Scientist: The surface this antibody Fv covers on Megamonas acylphosphatase combines a glycine-rich loop, the start of a helix and nearby hydrophobic side chains.

The target is: MTDVKRYKAILTGRVQGVGLRFFTMENASKLGLTGWVKNMADGTVHLEVQGEDSVITEFVNIIKKGNFIINVETFDAEEIPVIEEEKAFIIRN

The starting Fv is: VH: QVQLQQSGPRLVRPSQTLSLTCAISGDSVTNEDVFWSWIRQSPSRGLEWLGRTAYYKGWFNDYAVSVKSRITVNPDTSRNQFTLQLNSVTPEDTALYYCARSRGRDKSGIGNALDYWGQGTLVTVSS VL: QSALTQPASVSGSPGQSITISCTGTSSDIVLGNSVNWYQQHPDKAPKVLLYEVSKRPSGVSSRFSGSKSGNTASLTISGLQAEDQADYHCSSLDSRDHIVFGGGTKLTVL

This is the structural model for those sequences.
């Protein structure tokens, strides 16, 4: 029986204005994860992600790797309570 | 100090390729802190961002969905410039075209605003 | 149809304050912290007036100020002067971090 977990995270680096929110949503959706991602006024990106813990680990590695223009310098994550009946990964404002 | 000088033809026939050049002085097309964009302006659509190129450990291009199938933005490091190619034009591509620079978030300066603009080139697509 | 909604025109008399609004038009176009304002005089390229909602570049008068509440950003011009007569454009980033613009606002100084 797989264990569903939820994490909140704060990302720093070259993370705003470089397509990270879309990159994050696209990868989360491909992996069947739910949650949200948001640009913050202080220049950081916040996210919450929920799903099977091994899949979340894969997701986190993808986001940390980034691409040519996305550069995640820090990825600070903390486990939080799961949310029932979340159906999608979305971009929030 | 930074100046963007545009050049290219002002009349293009339907179905042909629109090509414009933006020459950069006071900065480098390989400046890793900035993006190089093309924008157009028309009475019916206002300002419309078309796409950008940027250099960060390699070249990156990013295009507006509406033109993605027809557009190419090419840097030229030897001439310190970048070009717009828009294929298969129609009269609806008639517009005033601008090149412009912007910065990424978290760097000093103007944020992601388009801080330097070329002079503009009015391109008419007509038979 | 513009991704950001601005009034088509606004007018004011010298010395007055006026406000121009900029509102996202869909769930994909919700204003974040990357709201910029541009001033464009006739036959000139746009010039950045404000960035990151409320920040002024060097050389821009403190008469220009910006704010954001919910999904609406506002540009306020106080002490209106004749040379403020121009077109004003807001911009933001969409979910792909592509630049999107409002339809523009023509400011007339009476």
């Amino acid at each position: 029986m797989t264990d569903v977990k939820r994490y909140k995270a704060i990302l720093t680096g070259r993370v705003q204005g470089v397509g990270l929110r879309f990159f994050t949503m696209e990868n989360a959706s491909k992996l069947g994860l739910t949650g949200w991602v948001k640009n913050m006024a202080d220049g950081t990106v916040h996210l919450e992600v929920q799903g099977e813990d091994s899949v979340i680990t894969e997701f986190v590695n993808i986001i940390k790797k980034g691409n040519f223009i996305i550069n995640v310098e820090t990825f600070d994550a903390e486990e939080i309570p799961v949310i029932e009946e979340e159906k999608a990964f979305i971009i929030r404002n | 100090q930074v100046q963007l000088q545009q050049s290219g033809p002002r009349l293009v026939r339907p179905s042909q390729t629109l090509s414009l050049t933006c020459a950069i002085s006071g900065d480098s097309v390989t400046n890793e802190d900035v993006f190089w964009s093309w924008i157009r302006q028309s009475p019916s659509r206002g300002l419309e961002w078309l796409g950008r190129t940027a250099y960060y450990k390699g070249w990156f291009n990013d295009y507006a969905v509406s033109v993605k199938s027809r557009i190419t933005v090419n840097p030229d490091t030897s001439r310190n410039q970048f070009t717009l190619q828009l294929n298969s034009v129609t009269p609806e591509d008639t517009a005033l075209y601008y090149c412009a620079r912007s910065r990424g978030r978290d760097k000093s300066g103007i944020g992601n605003a388009l801080d330097y603009w070329g002079q503009g080139t009015l391109v008419t697509v007509s038979s | 149809q513009s991704a950001l909604t601005q009034p088509a025109s606004v007018s004011g008399s010298p010395g007055q304050s006026i406000t121009i609004s900029c509102t996202g038009t869909s769930s994909d176009i919700v204003l974040g912290n990357s709201v910029n304002w541009y001033q464009q005089h006739p036959d000139k390229a746009p010039k950045v007036l404000l960035y990151e909602v409320s920040k002024r570049p060097s050389g821009v008068s403190s008469r220009f100020s910006g704010s954001k509440s919910g999904n609406t950003a506002s540009l306020t011009i106080s002490g209106l002067q004749a040379e403020d007569q121009a077109d004003y454009h807001c911009s933001s980033l969409d979910s792909r971090d592509h630049i999107v613009f409002g339809g523009g606002t023509k400011l007339t100084v009476l």

Colleague: Everything I say about binding is inferred from predicted structures; nothing is measured. H: and L: mark the binder's heavy and light chains, and target residues have no prefix. Numbering is sequential along each chain.

Scientist: Would H:F60L+L:R96Q help or hurt the interaction?

Colleague: Hurt badly, the prediction says. Originally H:F60 rests on I69 and L:R96 on F22. The smaller replacements may cover those hydrophobic residues poorly, but this candidate has no reliable placement, and neither mutation can be singled out.

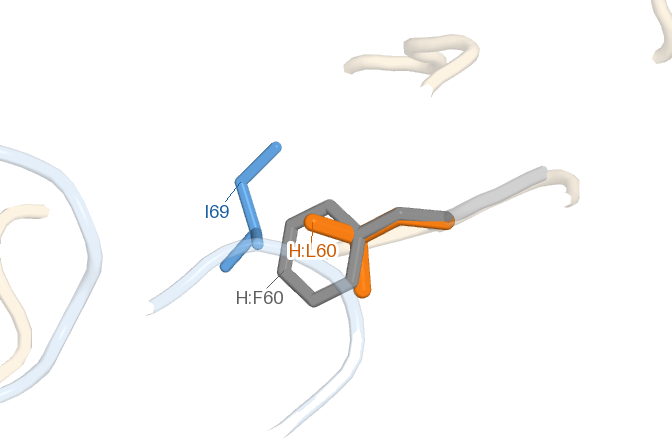
H:F60L overlaid on the earlier pose near I69, with the old side chain gray, the new orange and the target blue. The close-ups each come from a single predicted structure, whose polar contacts are dashed; the description keeps to bonds found in a majority of the models.

Scientist: How does H:D106Q+L:L31H+L:D97W change affinity?

Colleague: It probably lowers it sharply, with no dependable complex predicted. H:D106 and L:L31 only graze the target, whereas L:D97 hydrogen-bonds to the backbone of G17, V18 and G19 and forms a salt bridge with R21. Tryptophan cannot reproduce that, making it my main suspect.

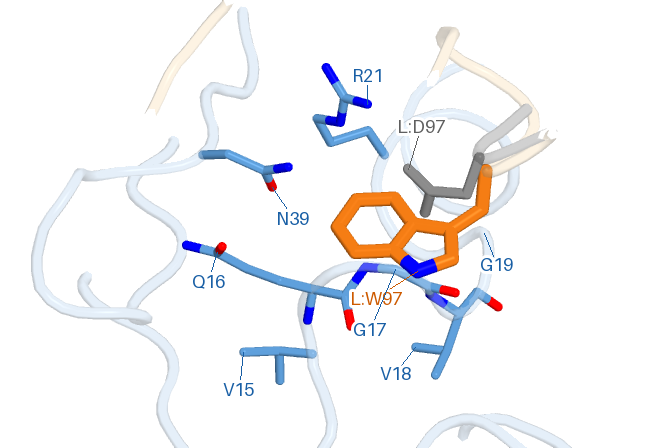
L:D97W overlaid on the earlier pose beside G17, V18, G19 and R21.

Scientist: Is H:E32D+L:R96K+L:D97G a weaker or stronger partner?

Colleague: Much weaker, it appears from the prediction, which finds no convincing fit. Glycine removes the L:D97 carboxylate, though the other mutations might also disturb H:E32's backbone hydrogen bond with R14 and L:R96's contact with F22.

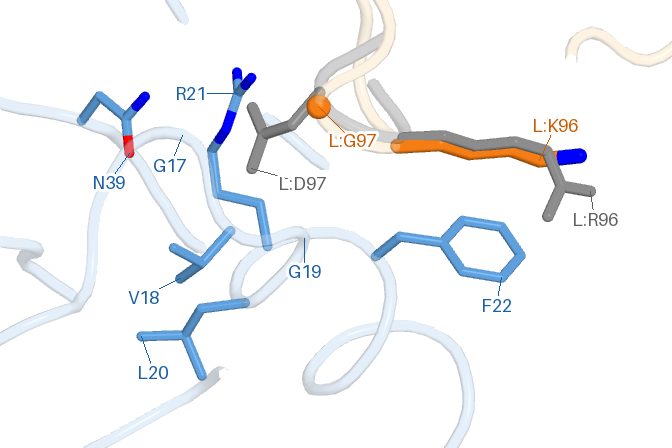
L:D97G and L:R96K overlaid on the earlier pose near G17, G19, R21 and F22.

Scientist: Tell me whether L:S95E affects binding.

Colleague: It doesn't appear to in the model. Serine skims R21, F22 and I91; glutamate skims F22 and M25. The binder shifts, losing H:F35's contact with I69 and L:N33's with A41. The starting design remains the current lead.

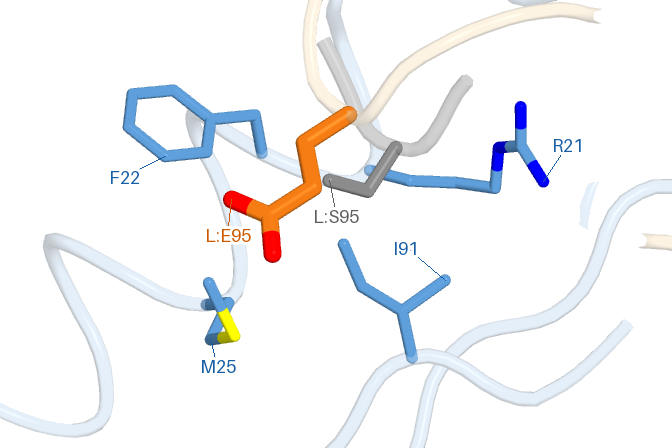
L:S95E with R21, F22, M25 and I91.

Scientist: Compare L:D97S with the current lead: which binds more tightly?

Colleague: The lead, by a wide predicted margin. This mutation alone leaves no credible pose. Backbone NH groups and a neighboring arginine make a natural site for an anion, and a neutral hydroxyl is presumably a poor substitute.

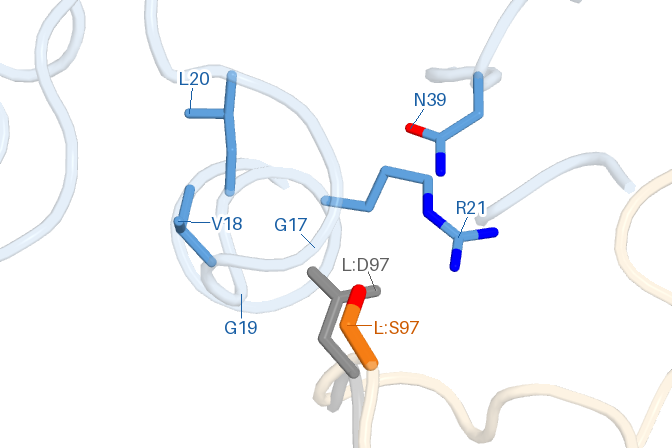
L:D97S with G17, V18, G19 and R21.

Scientist: Would H:F60Y+L:S95E help or hurt?

Colleague: Help, by prediction, and it becomes the current lead. Tyrosine keeps an aromatic ring against I69, while L:E95 now lies against I91. Since L:S95E alone looks neutral, the tyrosine seems to contribute, by itself or together with the glutamate.

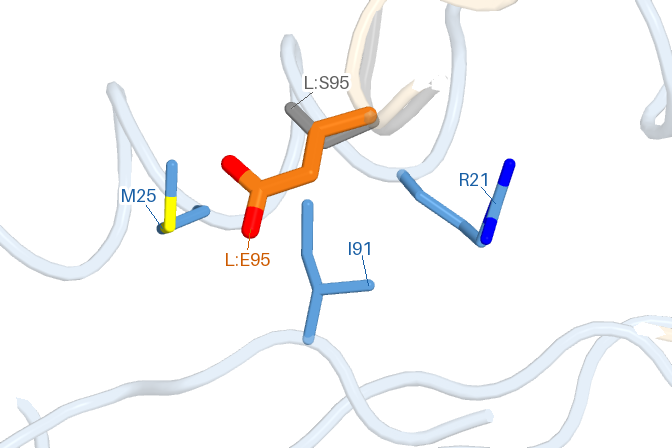
L:S95E with R21, M25 and I91.

Scientist: How does H:V34A+H:Y56F+H:R105K change affinity?

Colleague: It raises computed affinity, and all three carry forward. H:F56 stays against R14 and N71 but gives up tyrosine's I69 contact and hydrogen bond to N71. H:34 has no steady contact either way, and H:K105 loses arginine's faint ones. The contacts don't explain this gain.

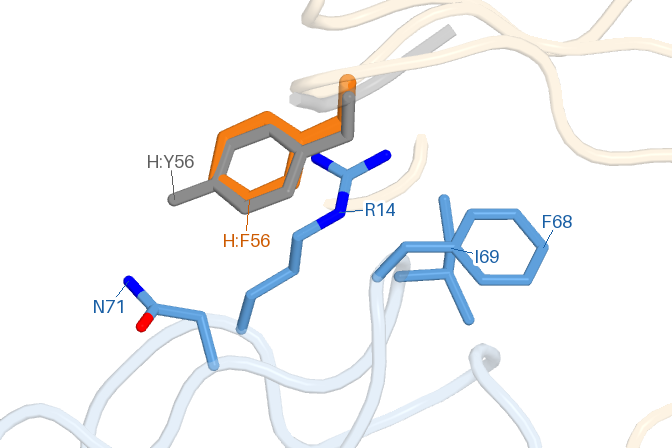
H:Y56F with R14, F68, I69 and N71.

Scientist: Is H:E32Y+H:W59V+L:D94Q a weaker or stronger partner?

Colleague: Far weaker, as modelled, with no trustworthy pose. In the lead, H:E32 and L:D94 make backbone hydrogen bonds with R14 and R21 respectively, while H:W59 brushes F68. Removing two acids near arginines may spoil the charge match.

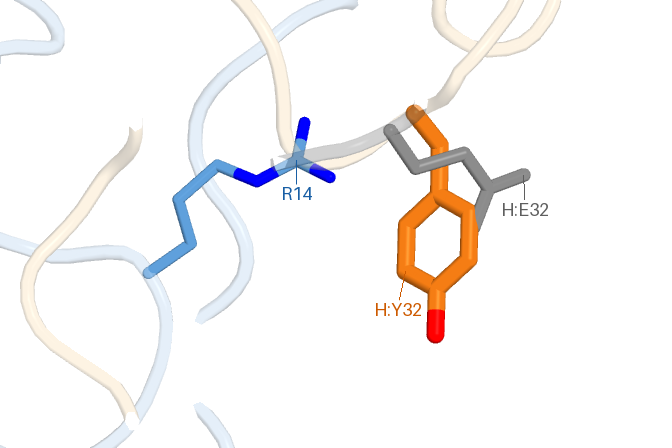
H:E32Y with R14.

Scientist: Tell me whether L:D97E affects binding.

Colleague: It seems to: predicted binding weakens greatly, and the binder cannot be placed reliably. Glutamate keeps the charge but adds a methylene. I infer that engaging both the G17 to G19 backbone and R21 takes aspartate's length as well as its charge.

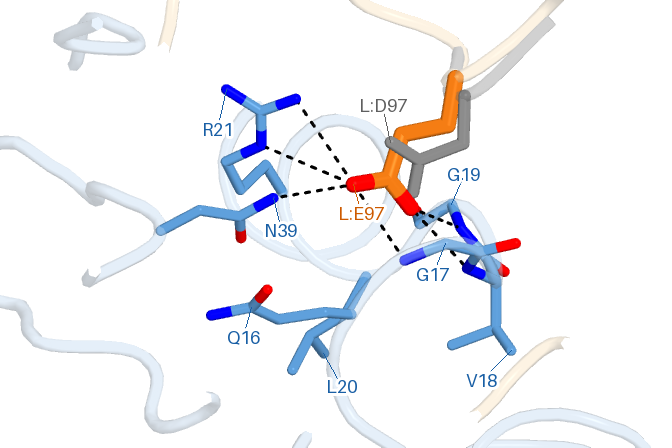
L:D97E with G17, V18, G19 and R21.

Scientist: Which binds more tightly, H:R52L+H:F56K+L:G32S or the current lead?

Colleague: The lead is expected to, by far. H:L52 loses arginine's hydrogen bond to the G17 backbone, H:K56 touches I69 instead of R14 and N71, and L:S32 loses a glancing N93 contact. The binder shifts, and H:E32's bond to R14 breaks. Lysine may be unwelcome beside positively charged R14.

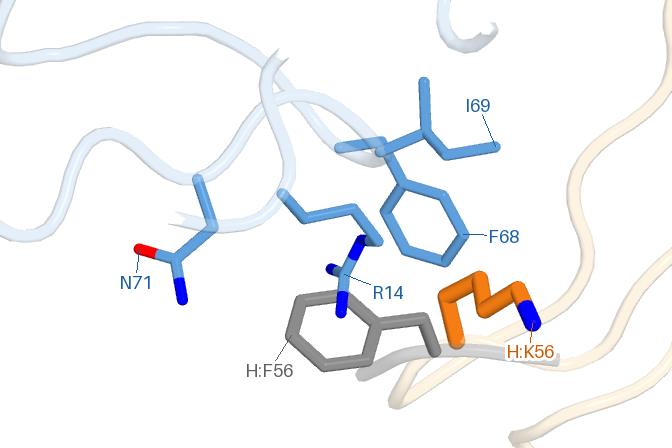
H:F56K with R14, F68, I69 and N71.

Scientist: Would L:E95S+L:R96S help or hurt?

Colleague: Hurt severely, the model suggests. L:E95's packing against I91 and L:R96's against F22 both dwindle to light touches. Long charged side chains also offer nonpolar surface, which two serines probably cannot replace.

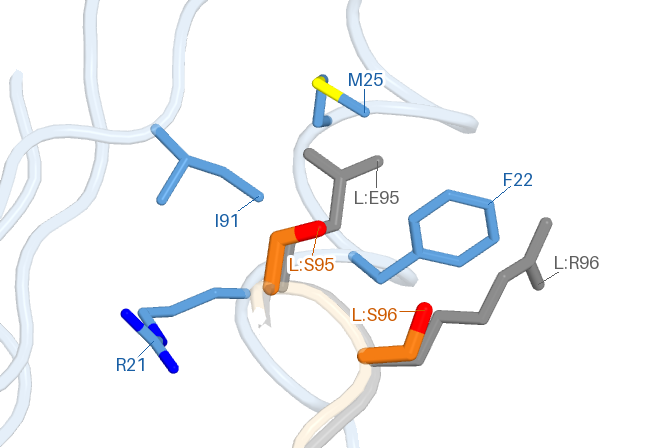
L:E95S and L:R96S with R21, F22, M25 and I91.

Scientist: How does H:F56M+L:E95R change affinity?

Colleague: It probably lowers it, going by the prediction. Methionine keeps R14 but trades N71 for I69, L:R95 reaches M25 as well as I91, and H:E32's bond to R14 disappears. The cost could lie in the missing ring, the reversed charge or both.

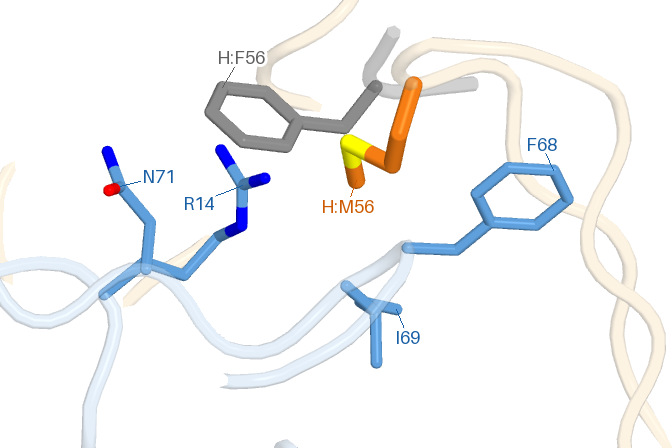
H:F56M with R14, F68, I69 and N71.

Scientist: Is H:G104V a weaker or stronger partner?

Colleague: Stronger, it appears in the model, so it becomes the current lead. Glycine makes no steady contact, whereas valine presses against R14. That added packing apparently outweighs losing H:R52's hydrogen bond to G17.

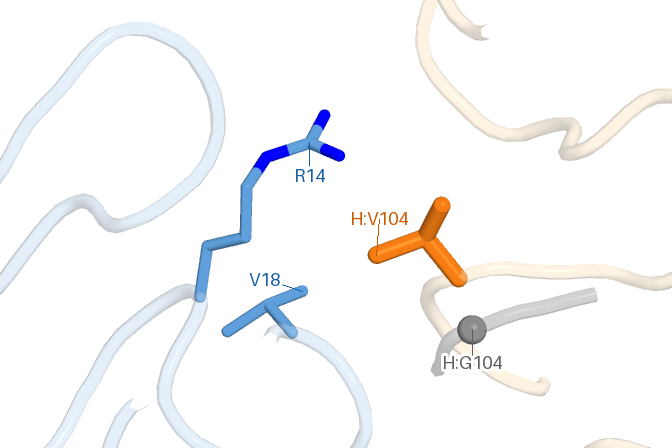
H:G104V with R14 and V18.

Scientist: Tell me whether H:F35M+L:D94W affects binding.

Colleague: It seems to: computed binding falls steeply. Methionine retains I69 and adds V18, but L:W94 loses the backbone hydrogen bond with R21, and L:E95 comes away from I91. The lost contacts point toward the bulky tryptophan without isolating it.

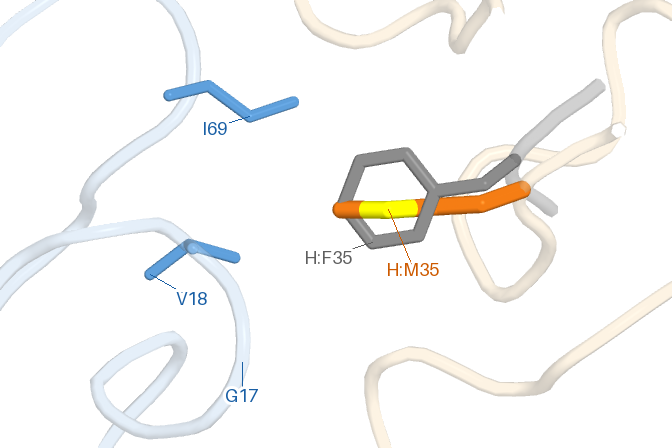
H:F35M with G17, V18 and I69.

Scientist: Compare H:K105R+L:V30G with the current lead: which binds more tightly?

Colleague: The candidate is predicted to, and both mutations are kept. In the lead H:K105 now has a salt bridge with E73; arginine preserves it and also lies against R14. L:G30 exchanges valine's packing against N93 for a backbone hydrogen bond.

Nearby, L:L31 settles onto I91 and R92, and L:N33 leaves A41 to hydrogen-bond with R21, perhaps because glycine lets the loop adjust. The hydrogen bonds from L:D94 to R21 and L:D97 to G17 are lost.

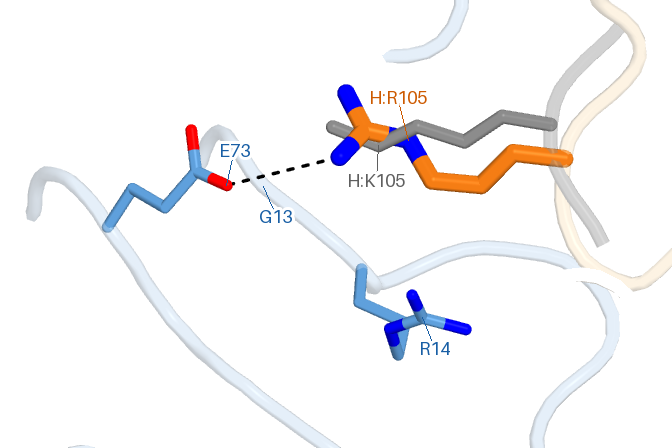
H:K105R with G13, R14 and E73.

Scientist: Would H:G58Y+L:E95K help or hurt?

Colleague: Hurt a great deal, in the prediction. Faint contacts become firmer, with tyrosine against F68 and lysine against F22, but L:L31 loses R92. Added packing is no guarantee, and a positive charge may be unfavorable on this arginine-rich surface.

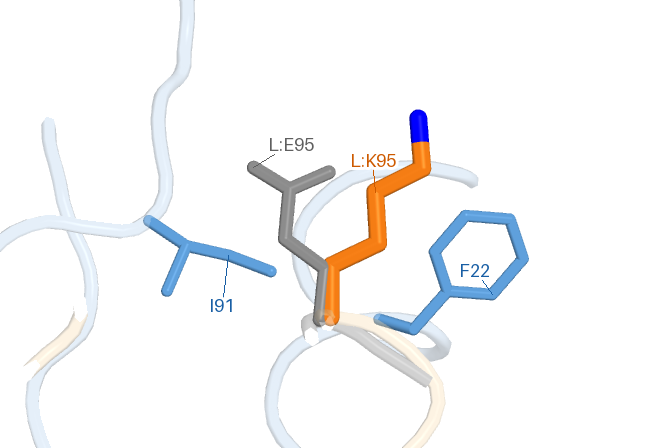
L:E95K with F22 and I91.

Scientist: Which design comes out best overall?

Colleague: The one carrying H:V34A+H:Y56F+H:F60Y+H:G104V+L:V30G+L:S95E, with H:105 back at arginine. Its predicted binding is far better than the start's, and its interface is modelled with confidence.

Its sequence is: VH: QVQLQQSGPRLVRPSQTLSLTCAISGDSVTNEDAFWSWIRQSPSRGLEWLGRTAYFKGWYNDYAVSVKSRITVNPDTSRNQFTLQLNSVTPEDTALYYCARSRVRDKSGIGNALDYWGQGTLVTVSS VL: QSALTQPASVSGSPGQSITISCTGTSSDIGLGNSVNWYQQHPDKAPKVLLYEVSKRPSGVSSRFSGSKSGNTASLTISGLQAEDQADYHCSSLDERDHIVFGGGTKLTVL

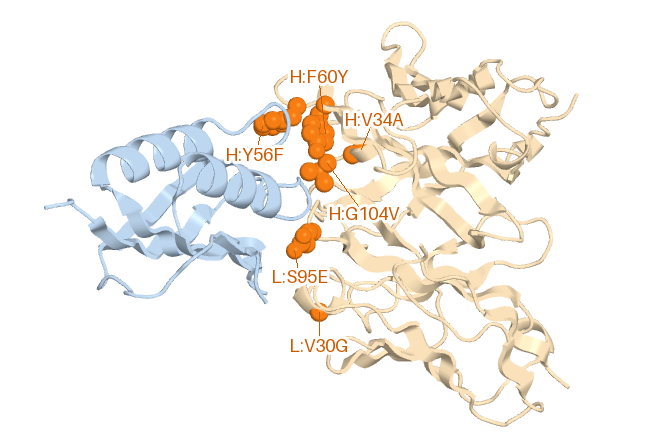
The whole final complex, with the target pale blue, the binder pale orange and side chains that differ from the start as orange spheres.

Scientist: So what does this target want from a binder?

Colleague: Most clearly, the predictions favor aspartate at L:97, facing the glycine-rich loop and R21. Around R14 they favor valine at H:104 and, on evidence from combined mutations, phenylalanine at H:56, glutamate at H:32 and arginine at H:105, which also pairs with E73. Aromatics at H:35 and H:60 cover I69, L:R96 covers F22, and L:G30 and L:L31 meet the target's C-terminal end.

They argue against replacing L:D97, even with glutamate. Less certainly, since these mutations come in groups, they disfavor positive charge at L:95, nonaromatic residues at H:56, shorter side chains at L:96 and giving up the aspartate at L:94.